# Reading a minibinder interface, side chain by side chain

The target was a bacterial dinitrogenase iron-molybdenum cofactor biosynthesis domain-containing protein, or possibly one domain of it: MSNVNNFSAMCINCYEEDDVFTIGIGDDSHDPKNFIIIGRFDEDELPVNECIGFQSESTEYELTDAIRSVQLTEDKLVIVLHEDAVKMIGIREYHVVIPAAKDSKSLGKCLREVFEGSDVPLQLS

The starting design was an 82-residue helical minibinder: MSRRFREIMALLDRIERTLAEMAKQGPRERQRLLMEHMRSPDHQIFKRLRRDVVNSDLADEELKIILKALRRLSETLRELRQ

Computed backbone of the complex, before any changes:
């Protein structure tokens, strides 16, 4: 079993304003112990993949171009990281359970916006 | 600009100056200073700042400036760590 972080998404936030997109997911709305923040911030002359950032409770700082693939089903989000990021933080995959009460369709819409034009395989089902 | 914004930018400016001084050192001293910085209170606040500001009442313009600065400093830290 590779180094995998599993948690439940008790809080999902999507922020969109003009050209800035940020997705925050955490295991508590007050004080999350596990969290993921995925952000897109386009810049001229920067490859799209490098405009997409990943941060978690295990990162010392935001990592760009760190996400290898993303899969969202009705009840689960799986984020797989590139080997360079795995070497830095020791976690290969984030497996996030999405409770039935959460709106996974809104999350899917936000993910589609964040990864638009990138090389990152994004599976929404 | 709000008081929260000015406090955050003051922190980020302080971190930037610390990293700039670190970049002037030879590789061995730079790594020692980087490890010391990563244990500092400033860095511990920095690590959580992106999570915290997304959930704050900052104006959109303030938030965009902060997010851009956070990304730039993250890139600087990555470069110094190598």
């Amino acid at each position: 079993m590779s180094n995998v972080n599993n948690f439940s998404a008790m809080c999902i936030n999507c922020y969109e304003e003009d050209d800035v997109f940020t997705i925050g997911i955490g295991d508590d709305s007050h004080d999350p112990k596990n969290f993921i923040i995925i952000g897109r911030f386009d810049e001229d002359e920067l490859p799209v993949n490098e405009c997409i950032g990943f941060q978690s409770e295990s990162t010392e700082y935001e990592l760009t171009d760190a996400i290898r693939s993303v899969q969202l089903t009705e009840d689960k989000l799986v984020i797989v990281l590139h080997e360079d990021a795995v070497k830095m933080i020791g976690i290969r995959e984030y497996h996030v359970v999405i409770p039935a009460a959460k709106d996974s369709k809104s999350l899917g819409k936000c993910l589609r916006e964040v990864f638009e034009g990138s090389d990152v395989p994004l599976q929404l089902s | 600009m709000s008081r929260r914004f000015r406090e955050i930018m003051a922190l980020l400016d302080r971190i930037e100056r610390t990293l700039a001084e670190m970049a002037k050192q030879g590789p061995r001293e730079r790594q020692r200073l980087l490890m010391e910085h990563m244990r500092s209170p400033d860095h511990q606040i920095f690590k959580r700042l992106r999570r915290d500001v997304v959930n704050s009442d900052l104006a959109d313009e303030e938030l965009k400036i902060i997010l851009k600065a956070l990304r730039r400093l993250s890139e600087t830290l990555r470069e110094l760590r190598q």

The site on the target spanned a set of strands, carrying Tyr15, Phe35 and Ile37, and the loops around them. It included two acidic stretches, one from Glu17 to Asp19 and another where Glu60 and Glu62 flanked Tyr61. The binder met this surface mainly with its third and fourth helices.

All the structures and binding outcomes here were computed, and none was measured. In each round, a script mutated the best design so far, and the variant was compared with that design.

## The Tyr61 loop and the strands

Round 1 made S74N in the binder's fourth helix, where Ser74 had rested against the target's Glu62 and hydrogen-bonded to its backbone. Think of S74N as a large downgrade to predicted binding; it was dropped. The variant could not be placed on the target with confidence, so its contacts were unknown. Serine's small hydroxyl may have fitted a gap too tight for asparagine's longer amide.

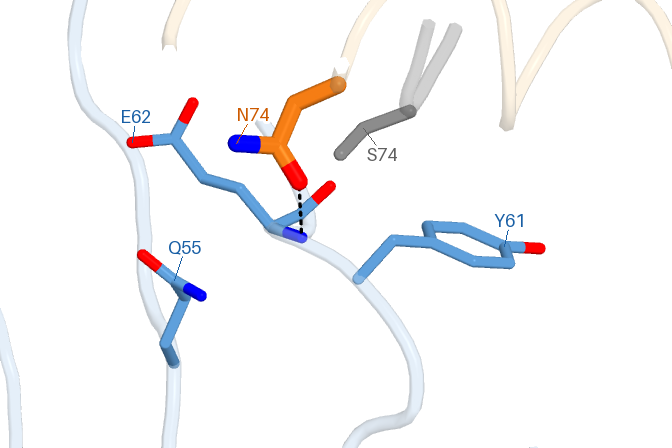
S74N near the target's Gln55, Tyr61 and Glu62, with the old side chain in gray, the new one in orange and target residues in blue. Throughout, dashed lines are the polar contacts of just the one model drawn; a bond that most other predictions lack is treated as absent in the text.

Round 2 tried L63K on the same helix, replacing a leucine that lay against the target's Tyr15. The variant's predicted engagement with the target intensified greatly, and it became the best design so far. Lys63 also lay against Tyr15, so the contacts alone did not explain the gain. Perhaps lysine's hydrocarbon stem preserved the packing while its positive tip suited the acidic stretch nearby.

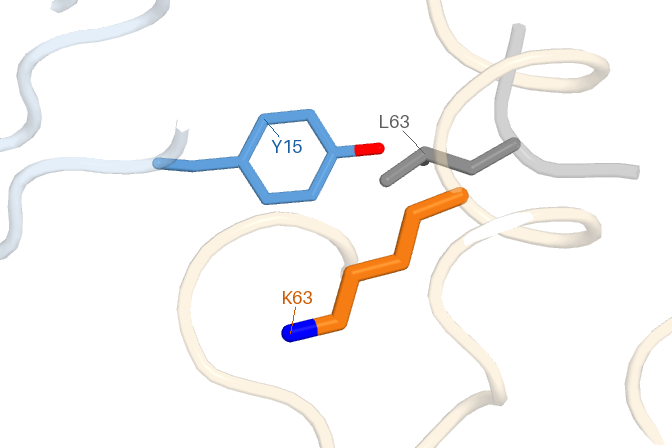
L63K beside the target's Tyr15.

Round 3 introduced F46I in the third helix, where Phe46 had packed against the target's Tyr61. The modelled interaction suffered badly, and phenylalanine stayed. Ile46 made no consistent contact with the target, although the backbone of the binder's Lys64 gained a hydrogen bond to the target's Tyr15. The shorter, branched isoleucine probably could not span the distance that an aromatic ring had covered.

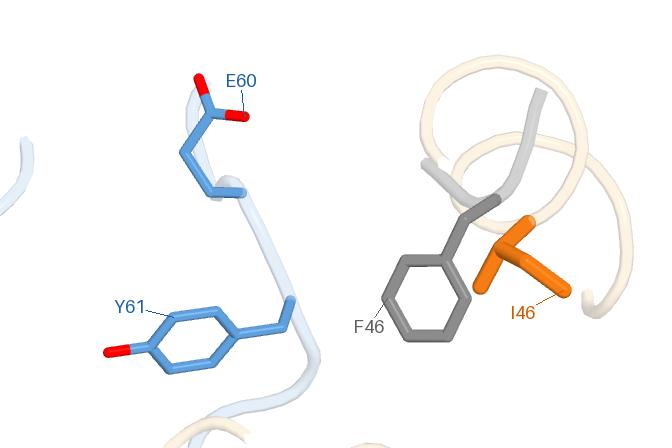
F46I with the target's Glu60 and Tyr61.

Round 4 made R51Y, also in the third helix. Arg51 had touched the target's Pro32, Phe35 and Ile37 and hydrogen-bonded to the Pro32 backbone. After R51Y, the binder was predicted to bind much more tightly, and the mutation was carried forward.

Tyr51 kept those packing partners, added the target's Ile25 and Gly26, and hydrogen-bonded to the Asp28 backbone instead. A broad ring with a polar tip plausibly suited this largely nonpolar patch better than a charged chain. Elsewhere, the binder's Arg48, Val54 and Lys64 gained contacts with the target's Pro32, Asn13 and Tyr15, respectively, while its Arg71 lost touch with the target's Thr64.

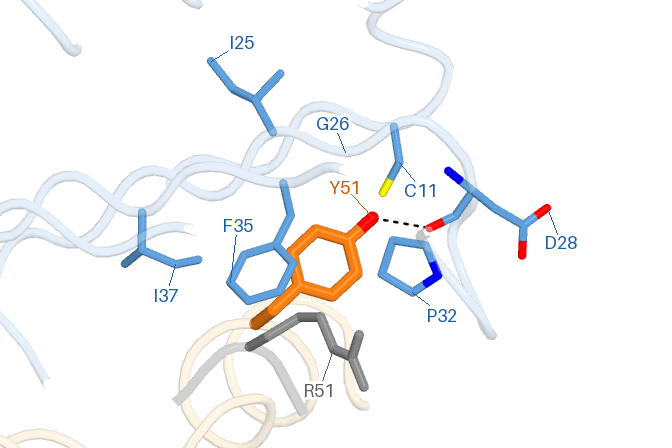
R51Y among the target's Ile25, Gly26, Asp28, Pro32, Phe35 and Ile37.

Round 5 tested K63W, replacing the lysine that lay on the target's Tyr15. Per the model, this probably lowered affinity, so lysine remained. Trp63 still touched Tyr15, but the binder's Leu67 lost the target's Thr22, and its Lys68 lost the target's Val20. The bulky ring may have nudged the helix. Since lysine outranked both leucine and tryptophan, its charge may also have mattered.

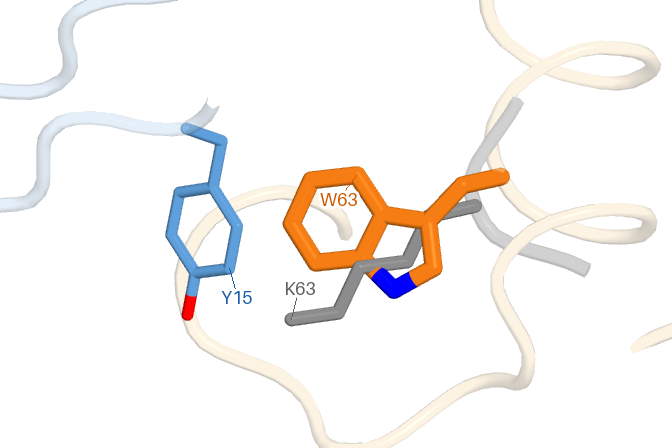
K63W next to the target's Tyr15.

## Charged side chains along the third and fourth helices

Round 6 combined K47R and D60S. The binder's Lys47 had formed a salt bridge with the target's Glu60, while its Asp60 had touched the target's Tyr15 and the like-charged Glu17. Think of the pair as neutral for predicted binding; neither was kept. Arg47 retained the bridge and added hydrogen bonds to the target's backbone at Glu57 and Thr59, and Ser60 hydrogen-bonded to Tyr15 and Glu17. Such bonds may gain little when they merely replace bonds to water.

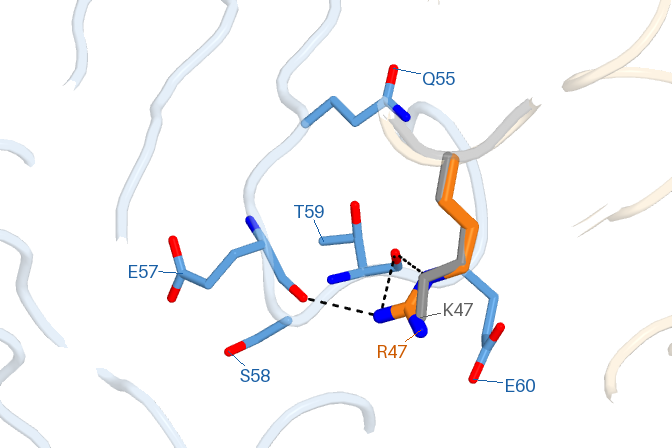
K47R alongside the target's Gln55, Glu57, Thr59 and Glu60.

Round 7 paired R48M with D60L. The binder's Arg48 had made a salt bridge to the target's Asp31 and leaned on Pro32 and Phe35, while its Asp60 sat against the target's Tyr15 and Glu17. Predicted engagement remained steady, and the variant was set aside. Met48 and Leu60 both preserved the packing. Losing an attraction might have offset removing a repulsion, or neither charge mattered much.

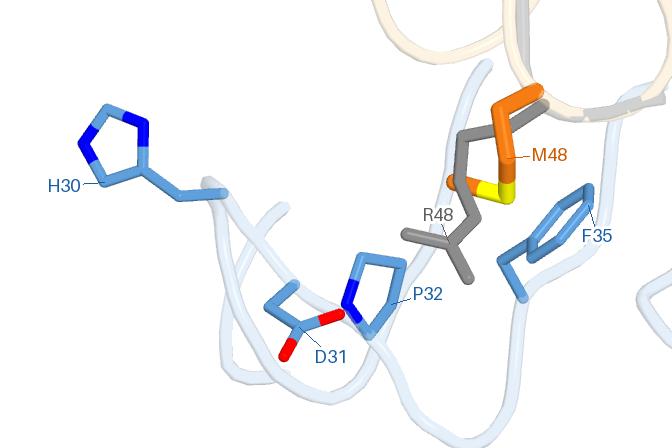
R48M near the target's Asp31, Pro32 and Phe35.

Round 8 brought R50P and R81D together. In the third helix, Arg50 had touched the target's Ile37, hydrogen-bonded to Gln55 and formed a salt bridge with Glu62. Near the end of the fourth, Arg81 had rested on the target's Tyr61. The modelled interaction benefited, making this the best design so far.

Pro50 kept only the Ile37 contact, while Asp81 stayed against Tyr61 and added a hydrogen bond to it. The binder's Val54 reached the target's Tyr15, and its Lys47 lost a backbone hydrogen bond to the target's Gln55. Proline usually strains a helix, and removing arginines near an acidic surface would ordinarily look costly. A small shift in the helix or the new hydrogen bond may have compensated, but neither mutation was tested alone.

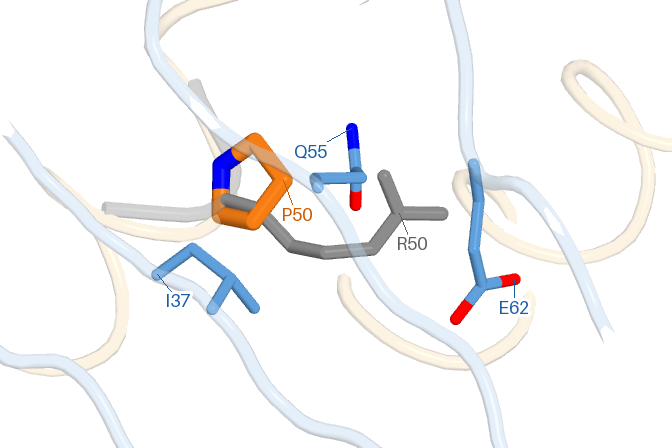
R50P with the target's Ile37, Gln55 and Glu62.

## Around the target's Glu60 and across its strands

Round 9 made M38K in the second helix, where Met38 had touched the target's Glu60 and Tyr61. After M38K, the binder was expected to bind as before, and methionine stayed. Lys38 touched only Glu60, suggesting that this position's contact with Tyr61 was dispensable.

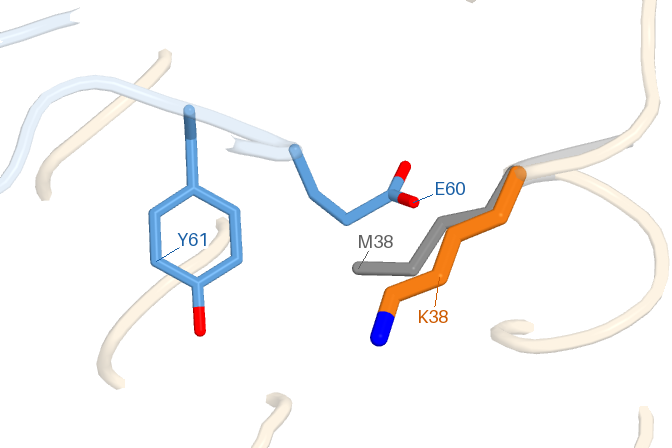
M38K beside the target's Glu60 and Tyr61.

Round 10 tried F46Y, adding a hydroxyl to the ring that met the target's Tyr61. Per the model, affinity probably did not change, and the mutation was not adopted. Tyr46 met Tyr61 too. Taken with the isoleucine result, this suggested that the position needed an aromatic ring, with the hydroxyl optional.

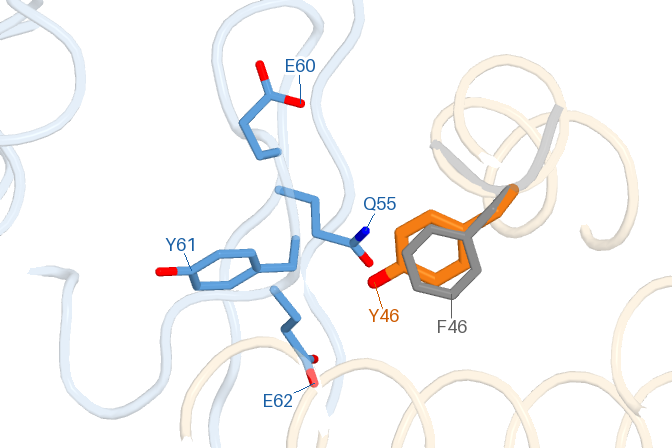
F46Y near the target's Gln55, Glu60, Tyr61 and Glu62.

Round 11 introduced N55L in the third helix, where Asn55 had hydrogen-bonded to the target's Asn13. Think of N55L as a neutral mutation in the model; it was left behind. Leu55 nestled against the target's Cys11, Asn13 and Ser29. The binder's Val54 gained a backbone hydrogen bond to Asn13 but lost the target's Tyr15. The exchange of polar and nonpolar contacts apparently came out even.

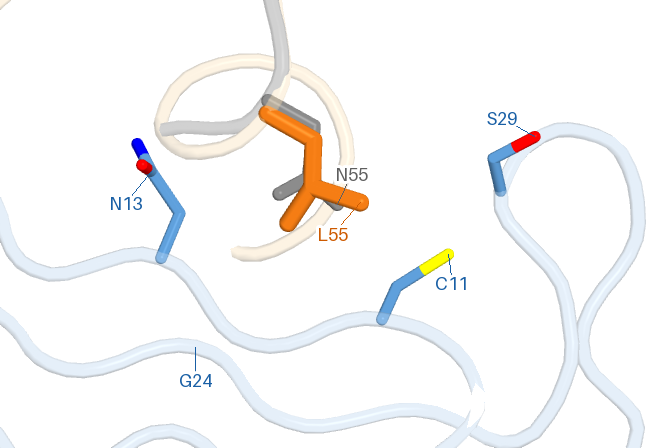
N55L among the target's Cys11, Asn13 and Ser29.

Round 12 tested P50E, replacing the proline that rested on the target's Ile37. The variant's computed engagement held steady, so proline remained. Glu50 touched the target's Thr22 and Ile37 and hydrogen-bonded to Gln55, but sat near the negative Glu62. The binder's Arg71 gained a hydrogen bond to the target's Phe41 backbone, while its Val54 and Leu67 lost some packing. Proline's particular geometry therefore seemed unnecessary here.

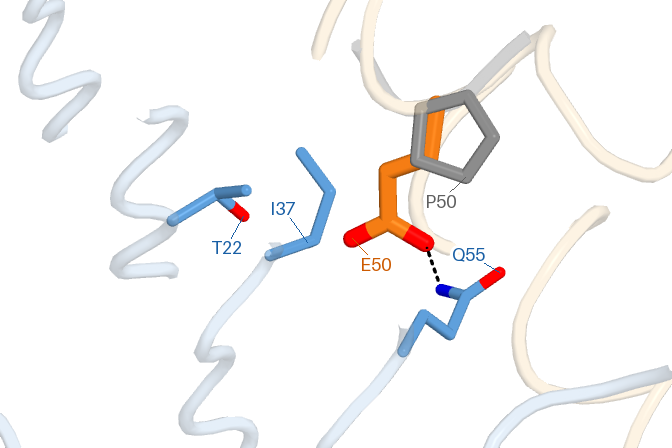
P50E with the target's Thr22, Ile37 and Gln55.

Round 13 made M38V, shortening the side chain that reached the target's Glu60 and Tyr61. The predicted interaction was essentially unaffected, and valine was not kept. Val38 only grazed Glu60, another sign that packing from this position contributed little.

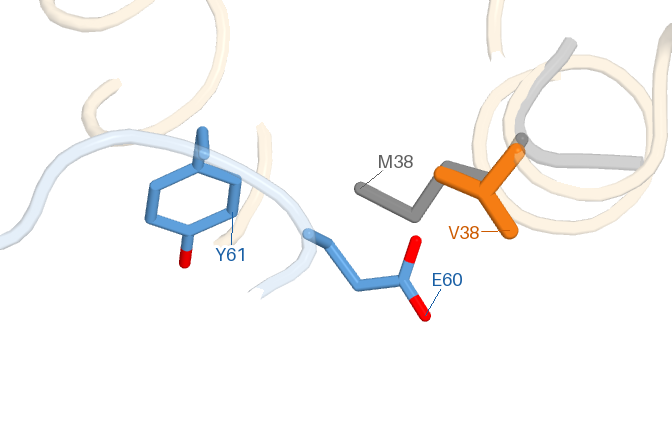
M38V near the target's Glu60 and Tyr61.

## The two acidic stretches

Round 14 tried D60S alone. The binder's Asp60 had lain against the target's Tyr15, close to the negative Glu17. After D60S, the binder likely bound as before in the model, and aspartate stayed. Ser60 preserved a backbone hydrogen bond to Tyr15 and added side-chain bonds to Tyr15 and Glu17. The repulsion it removed may have been weak, perhaps screened by water.

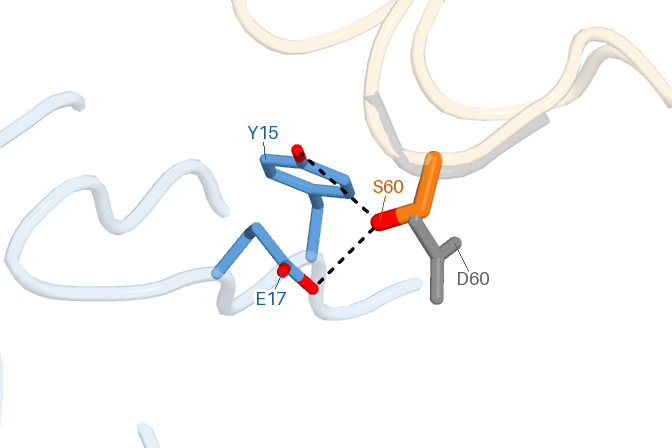
D60S beside the target's Tyr15 and Glu17.

Round 15 tested M38R, again replacing the methionine against the target's Glu60 and Tyr61. Per the model, this probably did not alter affinity, and it was not carried forward. Arg38 formed a salt bridge with Glu60 but no longer touched Tyr61. With methionine, lysine, valine and arginine ranking alike, the position seemed tolerant of changes in both length and charge.

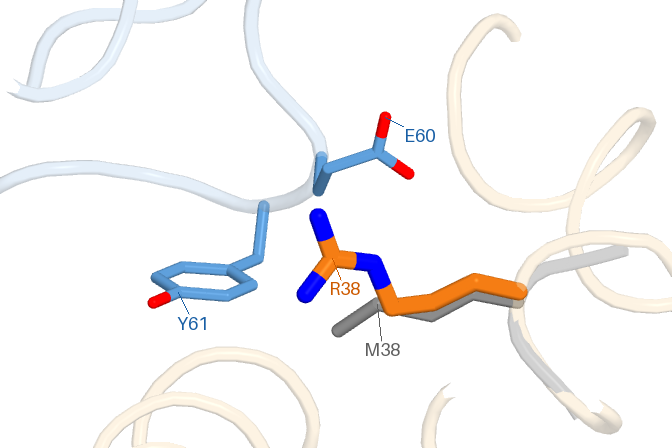
M38R with the target's Glu60 and Tyr61.

Round 16 reversed a charge in the fourth helix with K64E. Lys64 had touched the target's Glu17 and Val20 and formed a salt bridge with Asp18. Think of K64E as neutral for predicted binding; lysine was retained. Glu64 sat near the target's like-charged Asp18 and Asp19, yet kept the Val20 contact and a backbone hydrogen bond to Tyr15. Those contacts, which needed no particular charge, may have mattered more than the bridge.

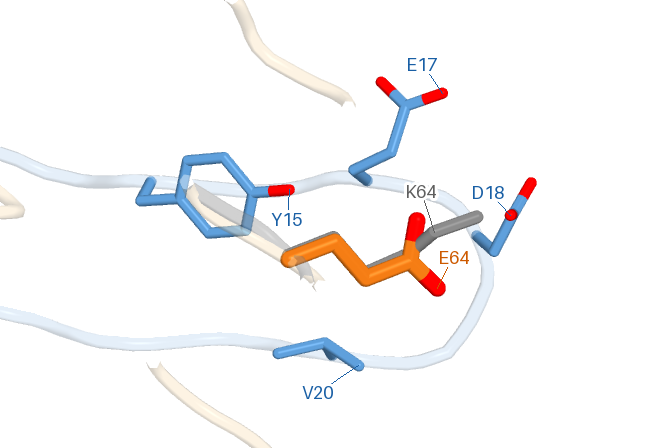
K64E among the target's Tyr15, Glu17, Asp18 and Val20.

Round 17 combined D60S with E75K. The binder's Asp60 and Glu75 had each sat near an acidic target residue, Glu17 and Glu43 respectively. Predicted engagement stayed level, and neither mutation was adopted. Ser60 again hydrogen-bonded to the target's Tyr15 and Glu17, while Lys75 found no lasting partner. Neither like-charge pairing seemed to have been much of a burden.

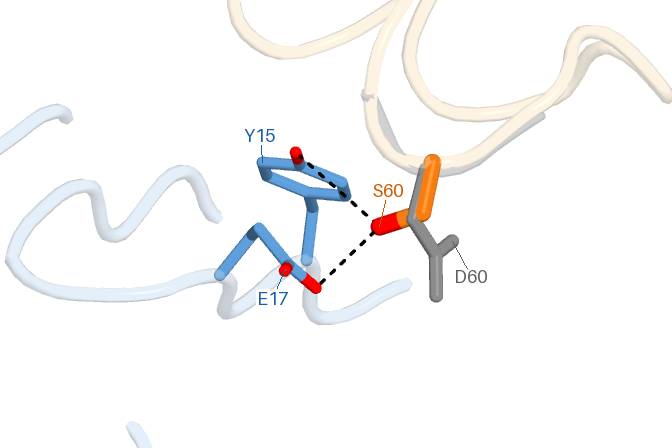
D60S with the target's Tyr15 and Glu17.

Round 18 paired D60T with R78L. The binder's Asp60 had lain on the target's Tyr15, while its Arg78 had touched the target's Tyr61 and hydrogen-bonded to the Glu62 backbone. The modelled interaction was about the same, so the best design so far stood. Thr60 touched the target's Tyr15 and Glu17, and Leu78 stayed against Tyr61 without the hydrogen bond. Packing may have sufficed at position 78, though the two mutations could have offset each other.

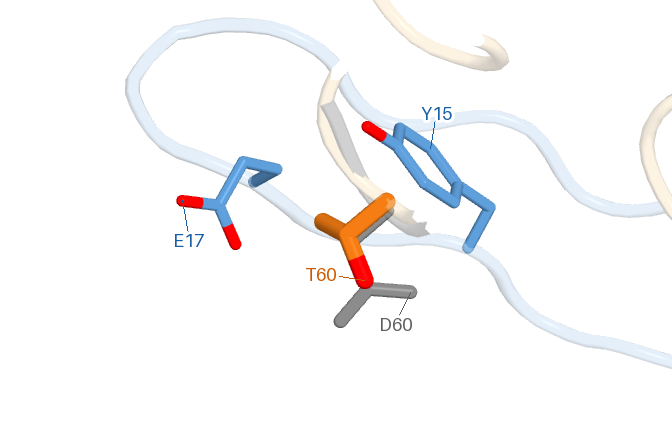
D60T next to the target's Tyr15 and Glu17.

Round 19 joined M38K and K47R. Both original binder residues had touched the target's Glu60, with Lys47 forming a salt bridge and Met38 also reaching the target's Tyr61. After these mutations, the binder was predicted to bind as before, and neither was kept. Lys38 touched Glu60, while Arg47 held the bridge and again hydrogen-bonded to the target's backbone at Glu57 and Thr59. Extra polar contacts along this loop appeared to add little.

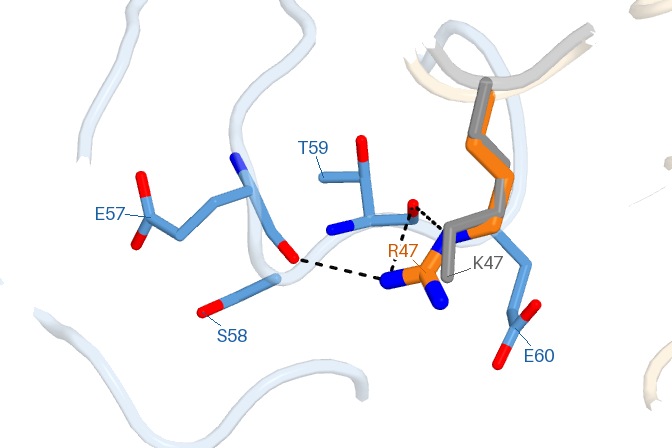
K47R beside the target's Glu57, Ser58, Thr59 and Glu60.

## The whole interface

The best design overall came from round 8. It carried R50P, R51Y, L63K and R81D, and ranked far above the start in predicted binding, with a confidently modelled interface.

Its sequence was: MSRRFREIMALLDRIERTLAEMAKQGPRERQRLLMEHMRSPDHQIFKRLPYDVVNSDLADEEKKIILKALRRLSETLRELDQ

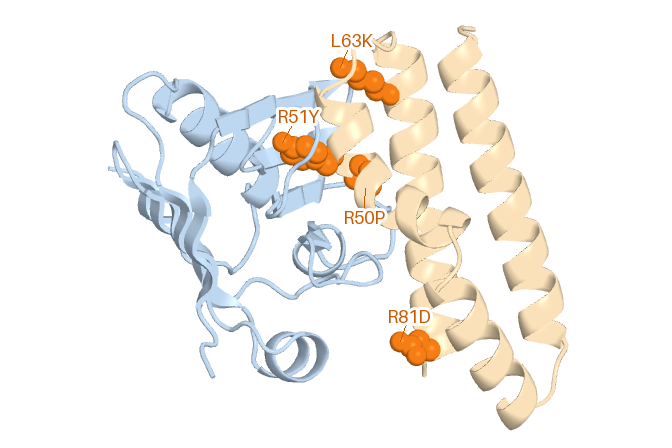
The final complex, with the target in pale blue, the binder in pale orange and the side chains that differ from the start as orange spheres.

The predictions favored a binder with two aromatic anchors: tyrosine at position 51 for the target's patch around Ile25, Pro32, Phe35 and Ile37, and phenylalanine or tyrosine at 46 for its Tyr61. They also favored a small serine at 74 against the target's Glu62 backbone, and lysine at 63 beside its Tyr15. The binder's Pro50 and Asp81 were favored as a pair, with glutamate serving about as well at 50. Its His43, Leu67 and Arg71 contacted the target in both the starting and final designs, but were never varied.

The choices to avoid, by these predictions, were isoleucine at binder position 46, asparagine at 74, arginine at 51, and leucine or tryptophan at 63. Positions 38, 47, 48, 55, 60, 64, 75 and 78 tolerated the substitutions tried, some only tested in pairs. Despite the target's acidic stretches, adding positive charge or hydrogen bonds did not reliably help, and the predictions favored matching the side chain closely to its surroundings at a few sensitive positions.